This page concerns binders for phosphoribosylformylglycinamidine synthase from Leptospirillum ferriphilum.

Target sequence: MDLKHLGAGLSWAPVEIPGGATTETSVGYAGVRYWFNRSFGLDAGLGFGFSEISPGTDFLTTLHVEPMVAFAETSHTILYGNLDLMPGIVSGNASTFAFQISAGIGIEHALEDMPRLALYGQWDPFSLNLYGPGGNNPTEVGLGFLGSVMNVDIGFRYYF

Starting binder, the first incumbent: DIIDLISFAASASVEELIEFIKSVIDDGDDDDDDDEGETKLFFAAFIAMIGMFKSSRSGGDDAFELMSLFFELLGRYIERRR

Co-folded model of the target and the binder:
Amino acid sequence: MDLKHLGAGLSWAPVEIPGGATTETSVGYAGVRYWFNRSFGLDAGLGFGFSEISPGTDFLTTLHVEPMVAFAETSHTILYGNLDLMPGIVSGNASTFAFQISAGIGIEHALEDMPRLALYGQWDPFSLNLYGPGGNNPTEVGLGFLGSVMNVDIGFRYYF
Amino acid sequence: DIIDLISFAASASVEELIEFIKSVIDDGDDDDDDDEGETKLFFAAFIAMIGMFKSSRSGGDDAFELMSLFFELLGRYIERRR
Repeated sequence: MDLKHLGAGLSWAPVEIPGGATTETSVGYAGVRYWFNRSFGLDAGLGFGFSEISPGTDFLTTLHVEPMVAFAETSHTILYGNLDLMPGIVSGNASTFAFQISAGIGIEHALEDMPRLALYGQWDPFSLNLYGPGGNNPTEVGLGFLGSVMNVDIGFRYYF
Repeated sequence: DIIDLISFAASASVEELIEFIKSVIDDGDDDDDDDEGETKLFFAAFIAMIGMFKSSRSGGDDAFELMSLFFELLGRYIERRR
């Protein structure tokens, strides 16, 4: 990826909302990605997800902060490791917090016909999840590798 | 084309995704020298990631096979860098 350093785009990640009546949901987010050099970059974004559980809807609002380290590069593709820091707020009957740290491998591929437009996919099999259910309940902590939460993040970034 | 890729990834069974990835790996031995080959590897890796997600949500029986295929595709990328 030799064309540009700053990109912006949209992303989608299916996730579970942690907590008591958890359901599967999706987070769409708008993000920017900046490659400081050929080896190190940062992706950051703001996301929103929801699920419908009777009697209401749970909402997840999240920030994504994601350092990236490239370990291989071809003509149009970068392979990178990533660490995704995702603090969030779960809204519904009561406001609570959720925080996820995940780590894995991503691939970014520039399109031949539009070399400023890159598609990417990330697979983050390692995760640490924190969930604060509120009230007098203790903070819940989860760790995983290839467990019930497998973070796959896909999207695009258009580089200026 | 990207719309066809996304539609296939969304609608295909995990077994169909595995067959697609294997076909790309098998054909890649012959088509290894240009940007078209690089694009095919990306599409296969993309499909492998979607397949791992689908397998994880359906009970995970094929997840290890998909993970193995994903790492093989990464290896093909690294060979292109060398």

Every structure and every outcome below is a model's prediction, and none has been tested in the laboratory.

## Round 1: positions 56 and 70

Q: Would the variant with S to A at position 56 (helix 3) and F to M at position 70 (helix 4) bind the target weaker than the incumbent, or stronger?

A: Weaker, most likely, so the incumbent stays. In it, S56 touches the target's M150, and F70 lies against I107 and W123. The model finds no dependable placement for the variant, so its new contacts can't be read. One plausible reason is the loss of an aromatic ring beside W123, though the two substitutions aren't separated.

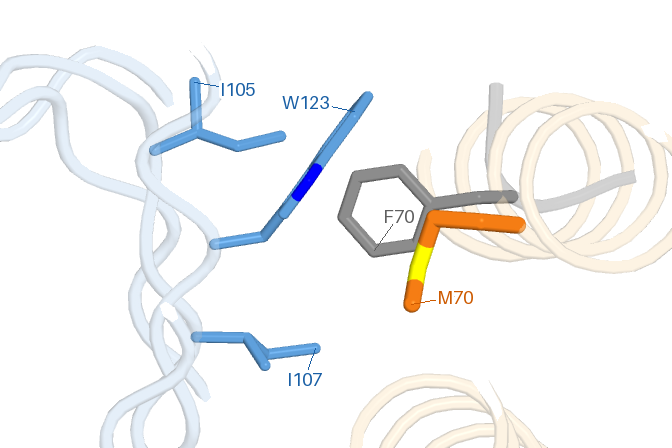
F to M at position 70, with the old side chain in gray, the new one in orange and the target's I105, I107 and W123 in blue. Dashes in these pictures mark polar contacts in a single prediction; the discussion ignores those that don't recur across predictions.

## Round 2: positions 42, 57 and 74

Q: What is the effect on binding of F to S at position 42, R to G at position 57 (both helix 3) and L to T at position 74 (helix 4)?

A: Negative, and by a large predicted margin; the incumbent stays. F42 packs against the target's I107, H109 and L119, L74 against L79, I105 and I107, and R57 forms a salt bridge with E24. The variant's own pose is unreliable. The substitutions remove greasy bulk and a charge partner together, which probably hurts, but no single one can be blamed.

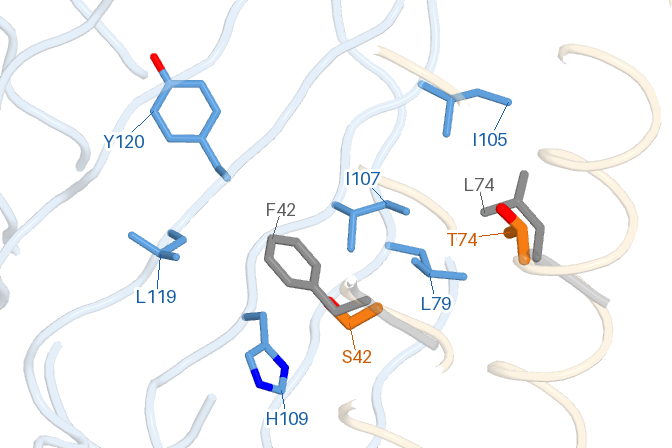
F to S at position 42 and L to T at position 74, laid onto the earlier design's pose, with the target's L79, I105, I107, H109, L119 and Y120.

## Round 3: position 63

Q: I'm planning to introduce A to K at position 63, on helix 4. What happens to binding?

A: Binding increases, by prediction, and K63 is carried forward in a new incumbent. A63 has no lasting contact with the target. K63 makes a side-chain hydrogen bond to the backbone of the target's L146, and the likely reason for the gain is that a long, polar side chain can reach what alanine can't.

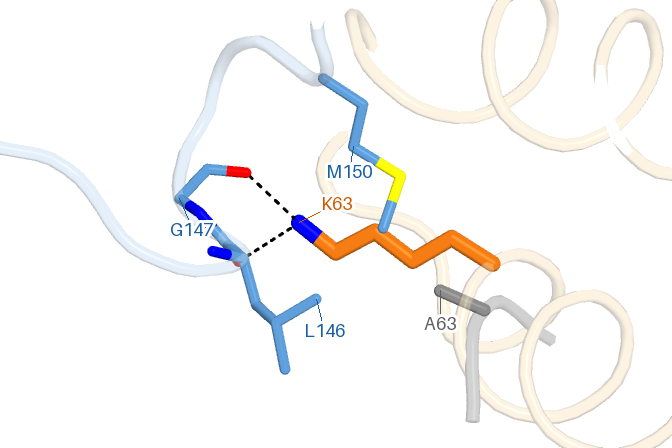
A to K at position 63, with the target's L146, G147 and M150.

## Round 4: position 56

Q: Is the variant with S to E at position 56, on helix 3, an improvement over the incumbent for binding the target?

A: No, it's a predicted step backward, and S56 stays. Serine makes only light contact with the target's S148 and M150, while glutamate presses on both more fully. More contact doesn't mean a better design here, perhaps because a negative charge gains little beside oily M150.

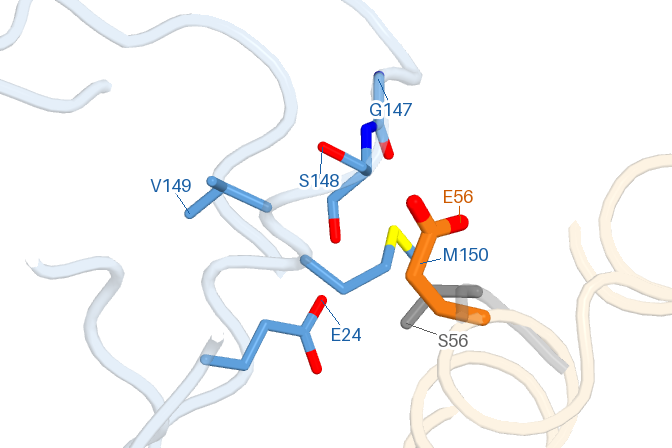
S to E at position 56, with the target's E24, G147, S148, V149 and M150.

## Round 5: position 80

Q: Relative to the incumbent, is the variant with R to V at position 80, near the end of helix 4, a tighter or a looser binder of the target?

A: Looser, the model predicts, so R80 stays. Arginine just grazes the target's T74, and valine, being shorter and uncharged, has no lasting contact. Elsewhere, the binder's D35 loses its hydrogen bond to the target's H76. Whether the substitution causes that loss is unclear.

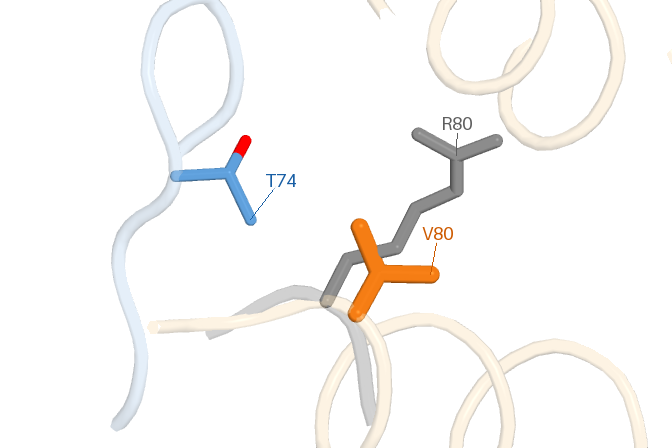
R to V at position 80, with the target's T74.

## Round 6: positions 38 and 57

Q: In a hypothetical where the incumbent acquires E to N at position 38 and R to K at position 57, both on helix 3, which direction would binding move?

A: Downward, most likely, and a long way; neither substitution is kept. E38 hydrogen-bonds to the target's T74 and T77 and to the backbone of H76 and T77, while R57 pairs with E24. The variant has no trustworthy pose. Lysine keeps its positive charge but asparagine gives up glutamate's negative one, so position 38 is the likelier source of trouble, though this round can't prove it.

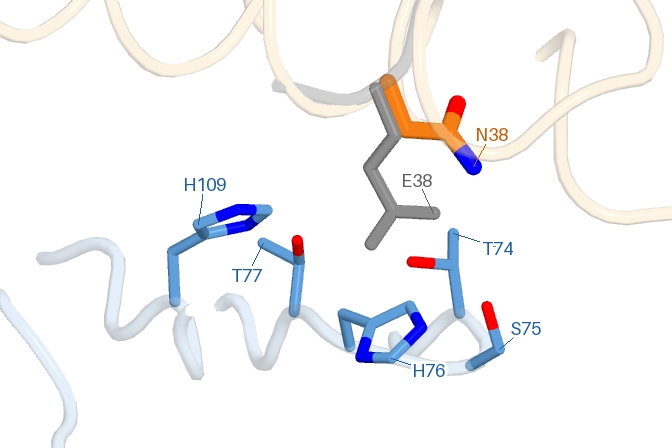
E to N at position 38, with the target's T74, S75, H76, T77 and H109.

## Round 7: positions 70 and 82

Q: Would the variant with F to K at position 70 (helix 4) and R to N at position 82 (the loop at the chain's end) bind the target weaker than the incumbent, or stronger?

A: Weaker, most likely, and by a wide margin, so the incumbent is unchanged. F70 sits against the target's I107 and W123, and R82 lies loosely near E73. No reliable pose emerges for the variant. A charged lysine is a poor stand-in for a ring among greasy neighbors, but the loss of R82's positive charge near E73 may also contribute.

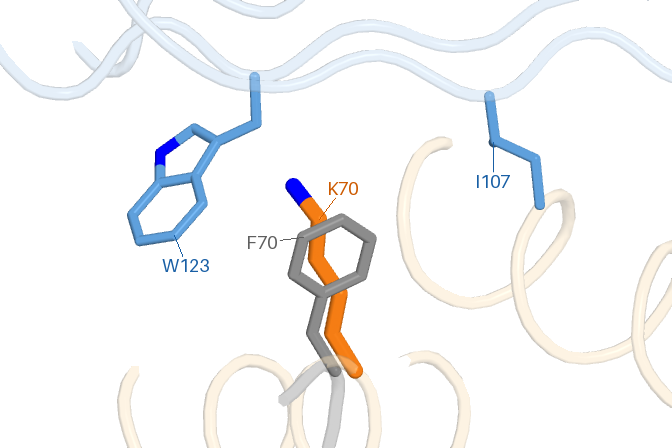
F to K at position 70, with the target's I107 and W123.

## Round 8: position 70

Q: What is the effect on binding of F to I at position 70, on helix 4?

A: Negative, by prediction, and F70 remains. This time the substitution stands alone. Isoleucine still packs on the target's W123 but no longer on I107. It is greasy, so the likely shortfall is its smaller size and missing aromatic ring.

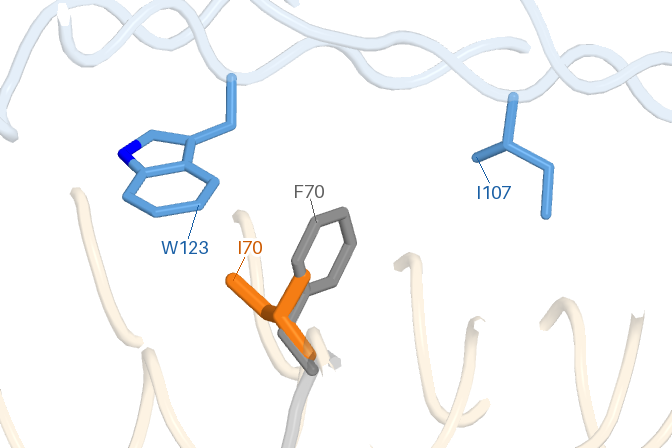
F to I at position 70, with the target's I107 and W123.

## Round 9: positions 35, 53 and 78

Q: I'm planning to introduce D to E at position 35, F to G at position 53 (both helix 3) and I to L at position 78 (helix 4). What happens to binding?

A: Binding decreases, the model expects, and the incumbent holds. D35's hydrogen bond to the target's H76 disappears, while E35 remains close to the like-charged E112. G53 has no side chain to pack on P14 and V152 as F53 does, which probably costs contact. Position 78 barely changes. The three effects can't be divided.

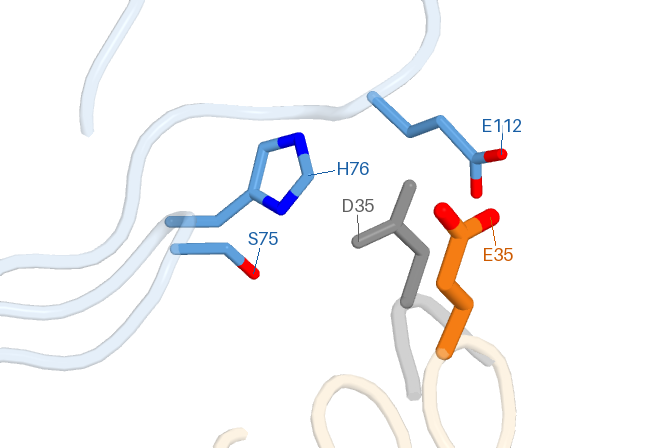
D to E at position 35, with the target's S75, H76 and E112.

## Round 10: positions 36, 38 and 53

Q: Is the variant with E to Y at position 36, E to L at position 38 and F to V at position 53, all on helix 3, an improvement over the incumbent for binding the target?

A: No, it's a large step backward in the prediction, and nothing is carried forward. E38 holds the target's T74, H76 and T77 through hydrogen bonds that leucine's side chain can't make, a likely reason for the drop. E36 only skims E112, and F53 packs on P14 and V152. The variant's pose is too uncertain to show what replaces these contacts.

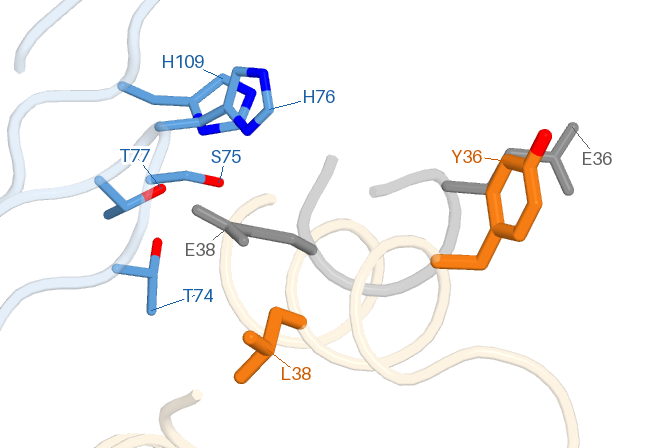
E to Y at position 36 and E to L at position 38, with the target's T74, S75, H76, T77 and H109.

## Round 11: positions 43 and 64

Q: Relative to the incumbent, is the variant with F to Y at position 43 (helix 3) and F to Y at position 64 (helix 4) a tighter or a looser binder of the target?

A: Tighter, by prediction, and both tyrosines join the new incumbent. Neither position has a lasting contact with the target before or after, and F42 even loses its touch on the target's Y120. The contacts don't explain this gain, and the two substitutions can't be told apart.

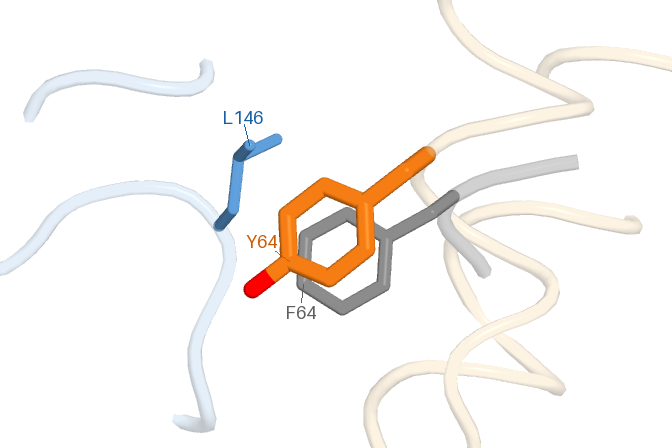
F to Y at position 64, with the target's L146.

## Round 12: position 42

Q: In a hypothetical where the incumbent acquires F to R at position 42, on helix 3, which direction would binding move?

A: Downward, most likely, and steeply, so F42 stays. The phenylalanine packs on the target's I107, H109 and L119. Arginine puts a positive charge among mostly greasy neighbors, a probable reason for the fall. The variant's own pose can't be relied on.

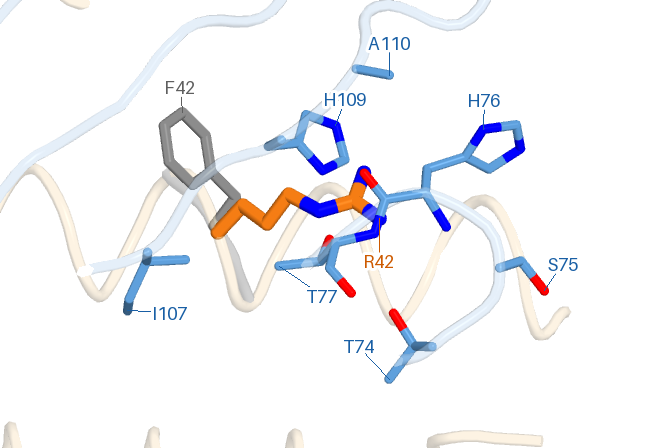
F to R at position 42, laid onto the earlier design's pose, with the target's T74, S75, H76, T77, I107, H109 and A110.

## Round 13: positions 38, 58 and 77

Q: Would the variant with E to D at position 38, S to A at position 58 (both helix 3) and Y to V at position 77 (helix 4) bind the target weaker than the incumbent, or stronger?

A: Stronger, most likely, and all three substitutions enter the new incumbent. D38 keeps the negative charge and the side-chain hydrogen bonds to the target's T74 and T77, adding one to S75. V77 still packs on L79 but leaves T77. Position 58 has no lasting contact either way. Retained charge may explain why D38 is tolerated, but the source of the gain isn't isolated.

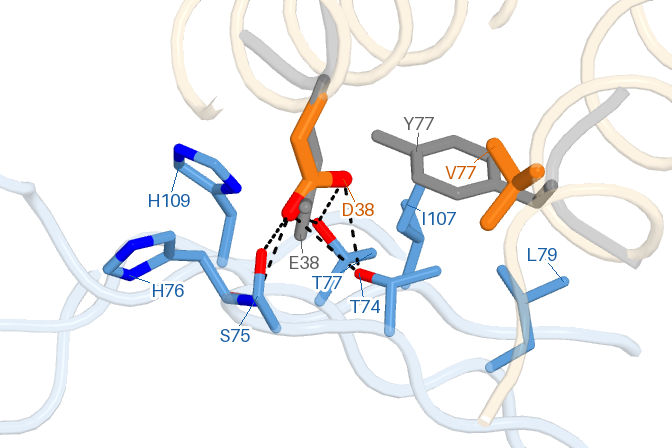
E to D at position 38 and Y to V at position 77, with the target's T74, S75, H76, T77, L79, I107 and H109.

## Round 14: position 63

Q: What is the effect on binding of K to F at position 63, on helix 4?

A: Negative, with a large predicted loss, so K63 stays. Lysine only brushes the target's L146 in this incumbent, whereas F63 packs on it. Y64, however, loses its own packing on L146. The bulky new ring may be displacing its neighbor, though that alone hardly accounts for so big a drop.

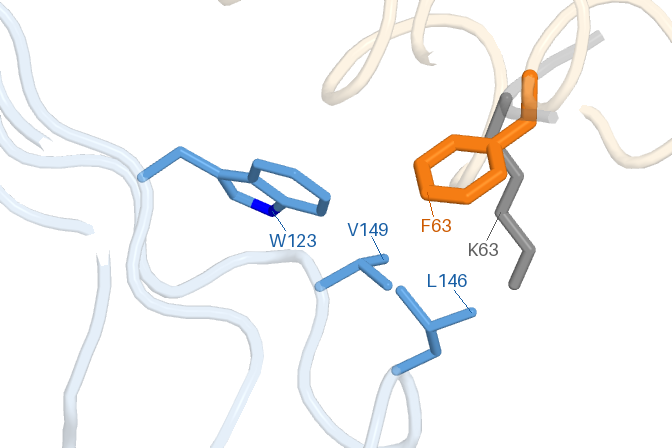
K to F at position 63, with the target's W123, L146 and V149.

## Round 15: positions 49 and 71

Q: I'm planning to introduce M to K at position 49 (helix 3) and F to R at position 71 (helix 4). What happens to binding?

A: Binding decreases sharply, according to the model, and the incumbent remains. M49 packs on the target's G121, Q122 and W123, and F71 also packs on W123. Two positive charges replace two greasy side chains around that tryptophan, which likely weakens the packing. The variant's pose is unreliable, and the substitutions' shares are unknown.

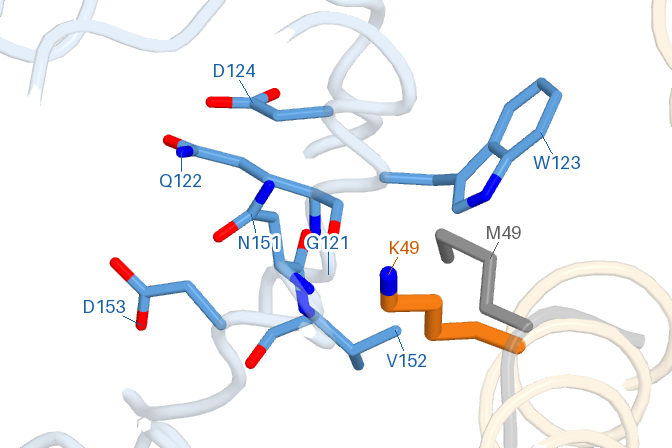
M to K at position 49, laid onto the earlier design's pose, with the target's G121, Q122, W123, D124, N151, V152 and D153.

## Round 16: positions 64 and 80

Q: Is the variant with Y to L at position 64 and R to E at position 80, both on helix 4, an improvement over the incumbent for binding the target?

A: No, it's a big predicted step backward, and both original residues stay. Y64 packs on the target's L146, but L64 has no lasting contact, perhaps because it is smaller. E80 still only grazes T74, now with its charge reversed. R82 also loses a backbone-to-backbone hydrogen bond with E73. The round doesn't show which change matters most.

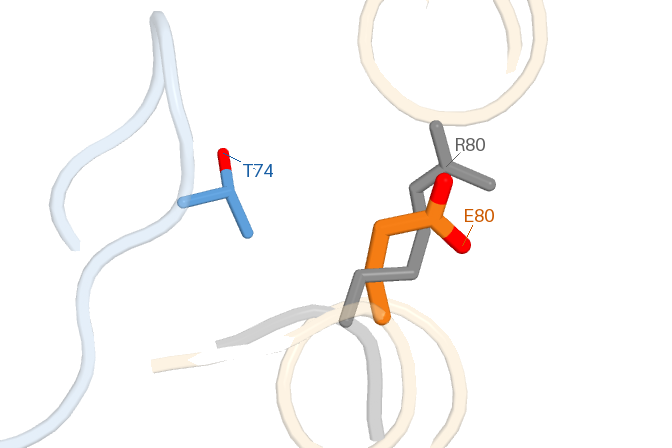
R to E at position 80, with the target's T74.

## Round 17: positions 46, 78 and 80

Q: Relative to the incumbent, is the variant with F to Y at position 46 (helix 3), I to L at position 78 and R to Y at position 80 (both helix 4) a tighter or a looser binder of the target?

A: Looser, by prediction, so none of the three is kept. Y46 trades F46's packing on the target's I154 for L119, Y120 and a hydrogen bond to the backbone of G155. Y80 packs on T74, and L78 stays on L79. Those local gains don't explain the result, but D35 loses its hydrogen bond to H76 and D38 loses its bond to S75, which may count against the variant.

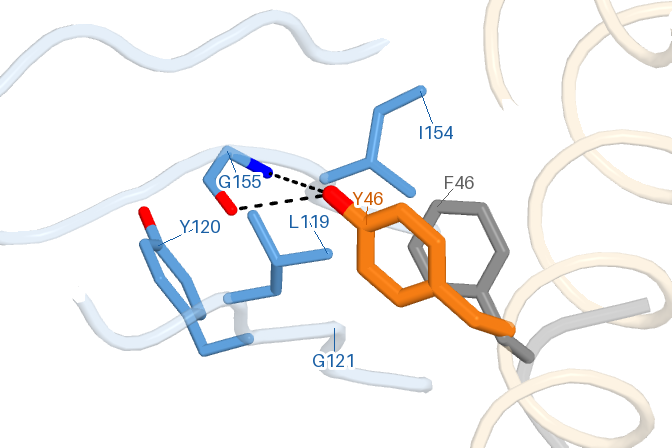
F to Y at position 46, with the target's L119, Y120, G121, I154 and G155.

## The overall best

Q: Which design finishes as the incumbent?

A: The one from round 13, carrying K63, Y43, Y64, D38, A58 and V77. It is predicted to be a far better binder than the starting design.

Final sequence: DIIDLISFAASASVEELIEFIKSVIDDGDDDDDDDEGDTKLFYAAFIAMIGMFKSSRAGGDDKYELMSLFFELLGRVIERRR

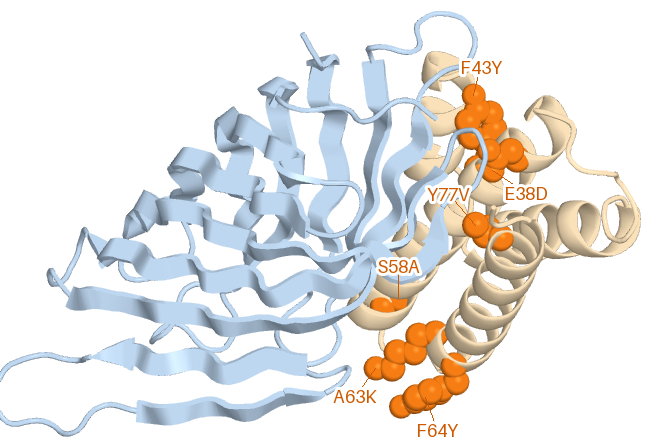
The whole final complex, with the target in pale blue, the binder in pale orange and the side chains that differ from the start as orange spheres.

## What this target wants

Q: What do the predictions favor in a binder for this target?

A: They favor a greasy core on helices 3 and 4. F42 faces the target's I107, H109 and L119, and arginine alone there is strongly disfavored. F70 belongs beside W123: isoleucine alone does worse, and methionine and lysine do worse in combinations. M49 and F71 also pack on W123, where adding positive charge to both fails badly.

At the polar edge, position 38 wants a negative charge near T74, S75, H76 and T77. Aspartate and glutamate both serve, while asparagine and leucine appear only in much poorer combinations. D35 beside H76 and R57 opposite E24 look worth keeping, though no round tests either alone.

At position 63, lysine beats alanine and phenylalanine. S56 is best left small and polar, as glutamate alone does worse. R80 is also best kept, since valine alone does worse. The main things to avoid are charge in the greasy core, lost bulk at its aromatic positions, and the assumption that more contact always means tighter predicted binding.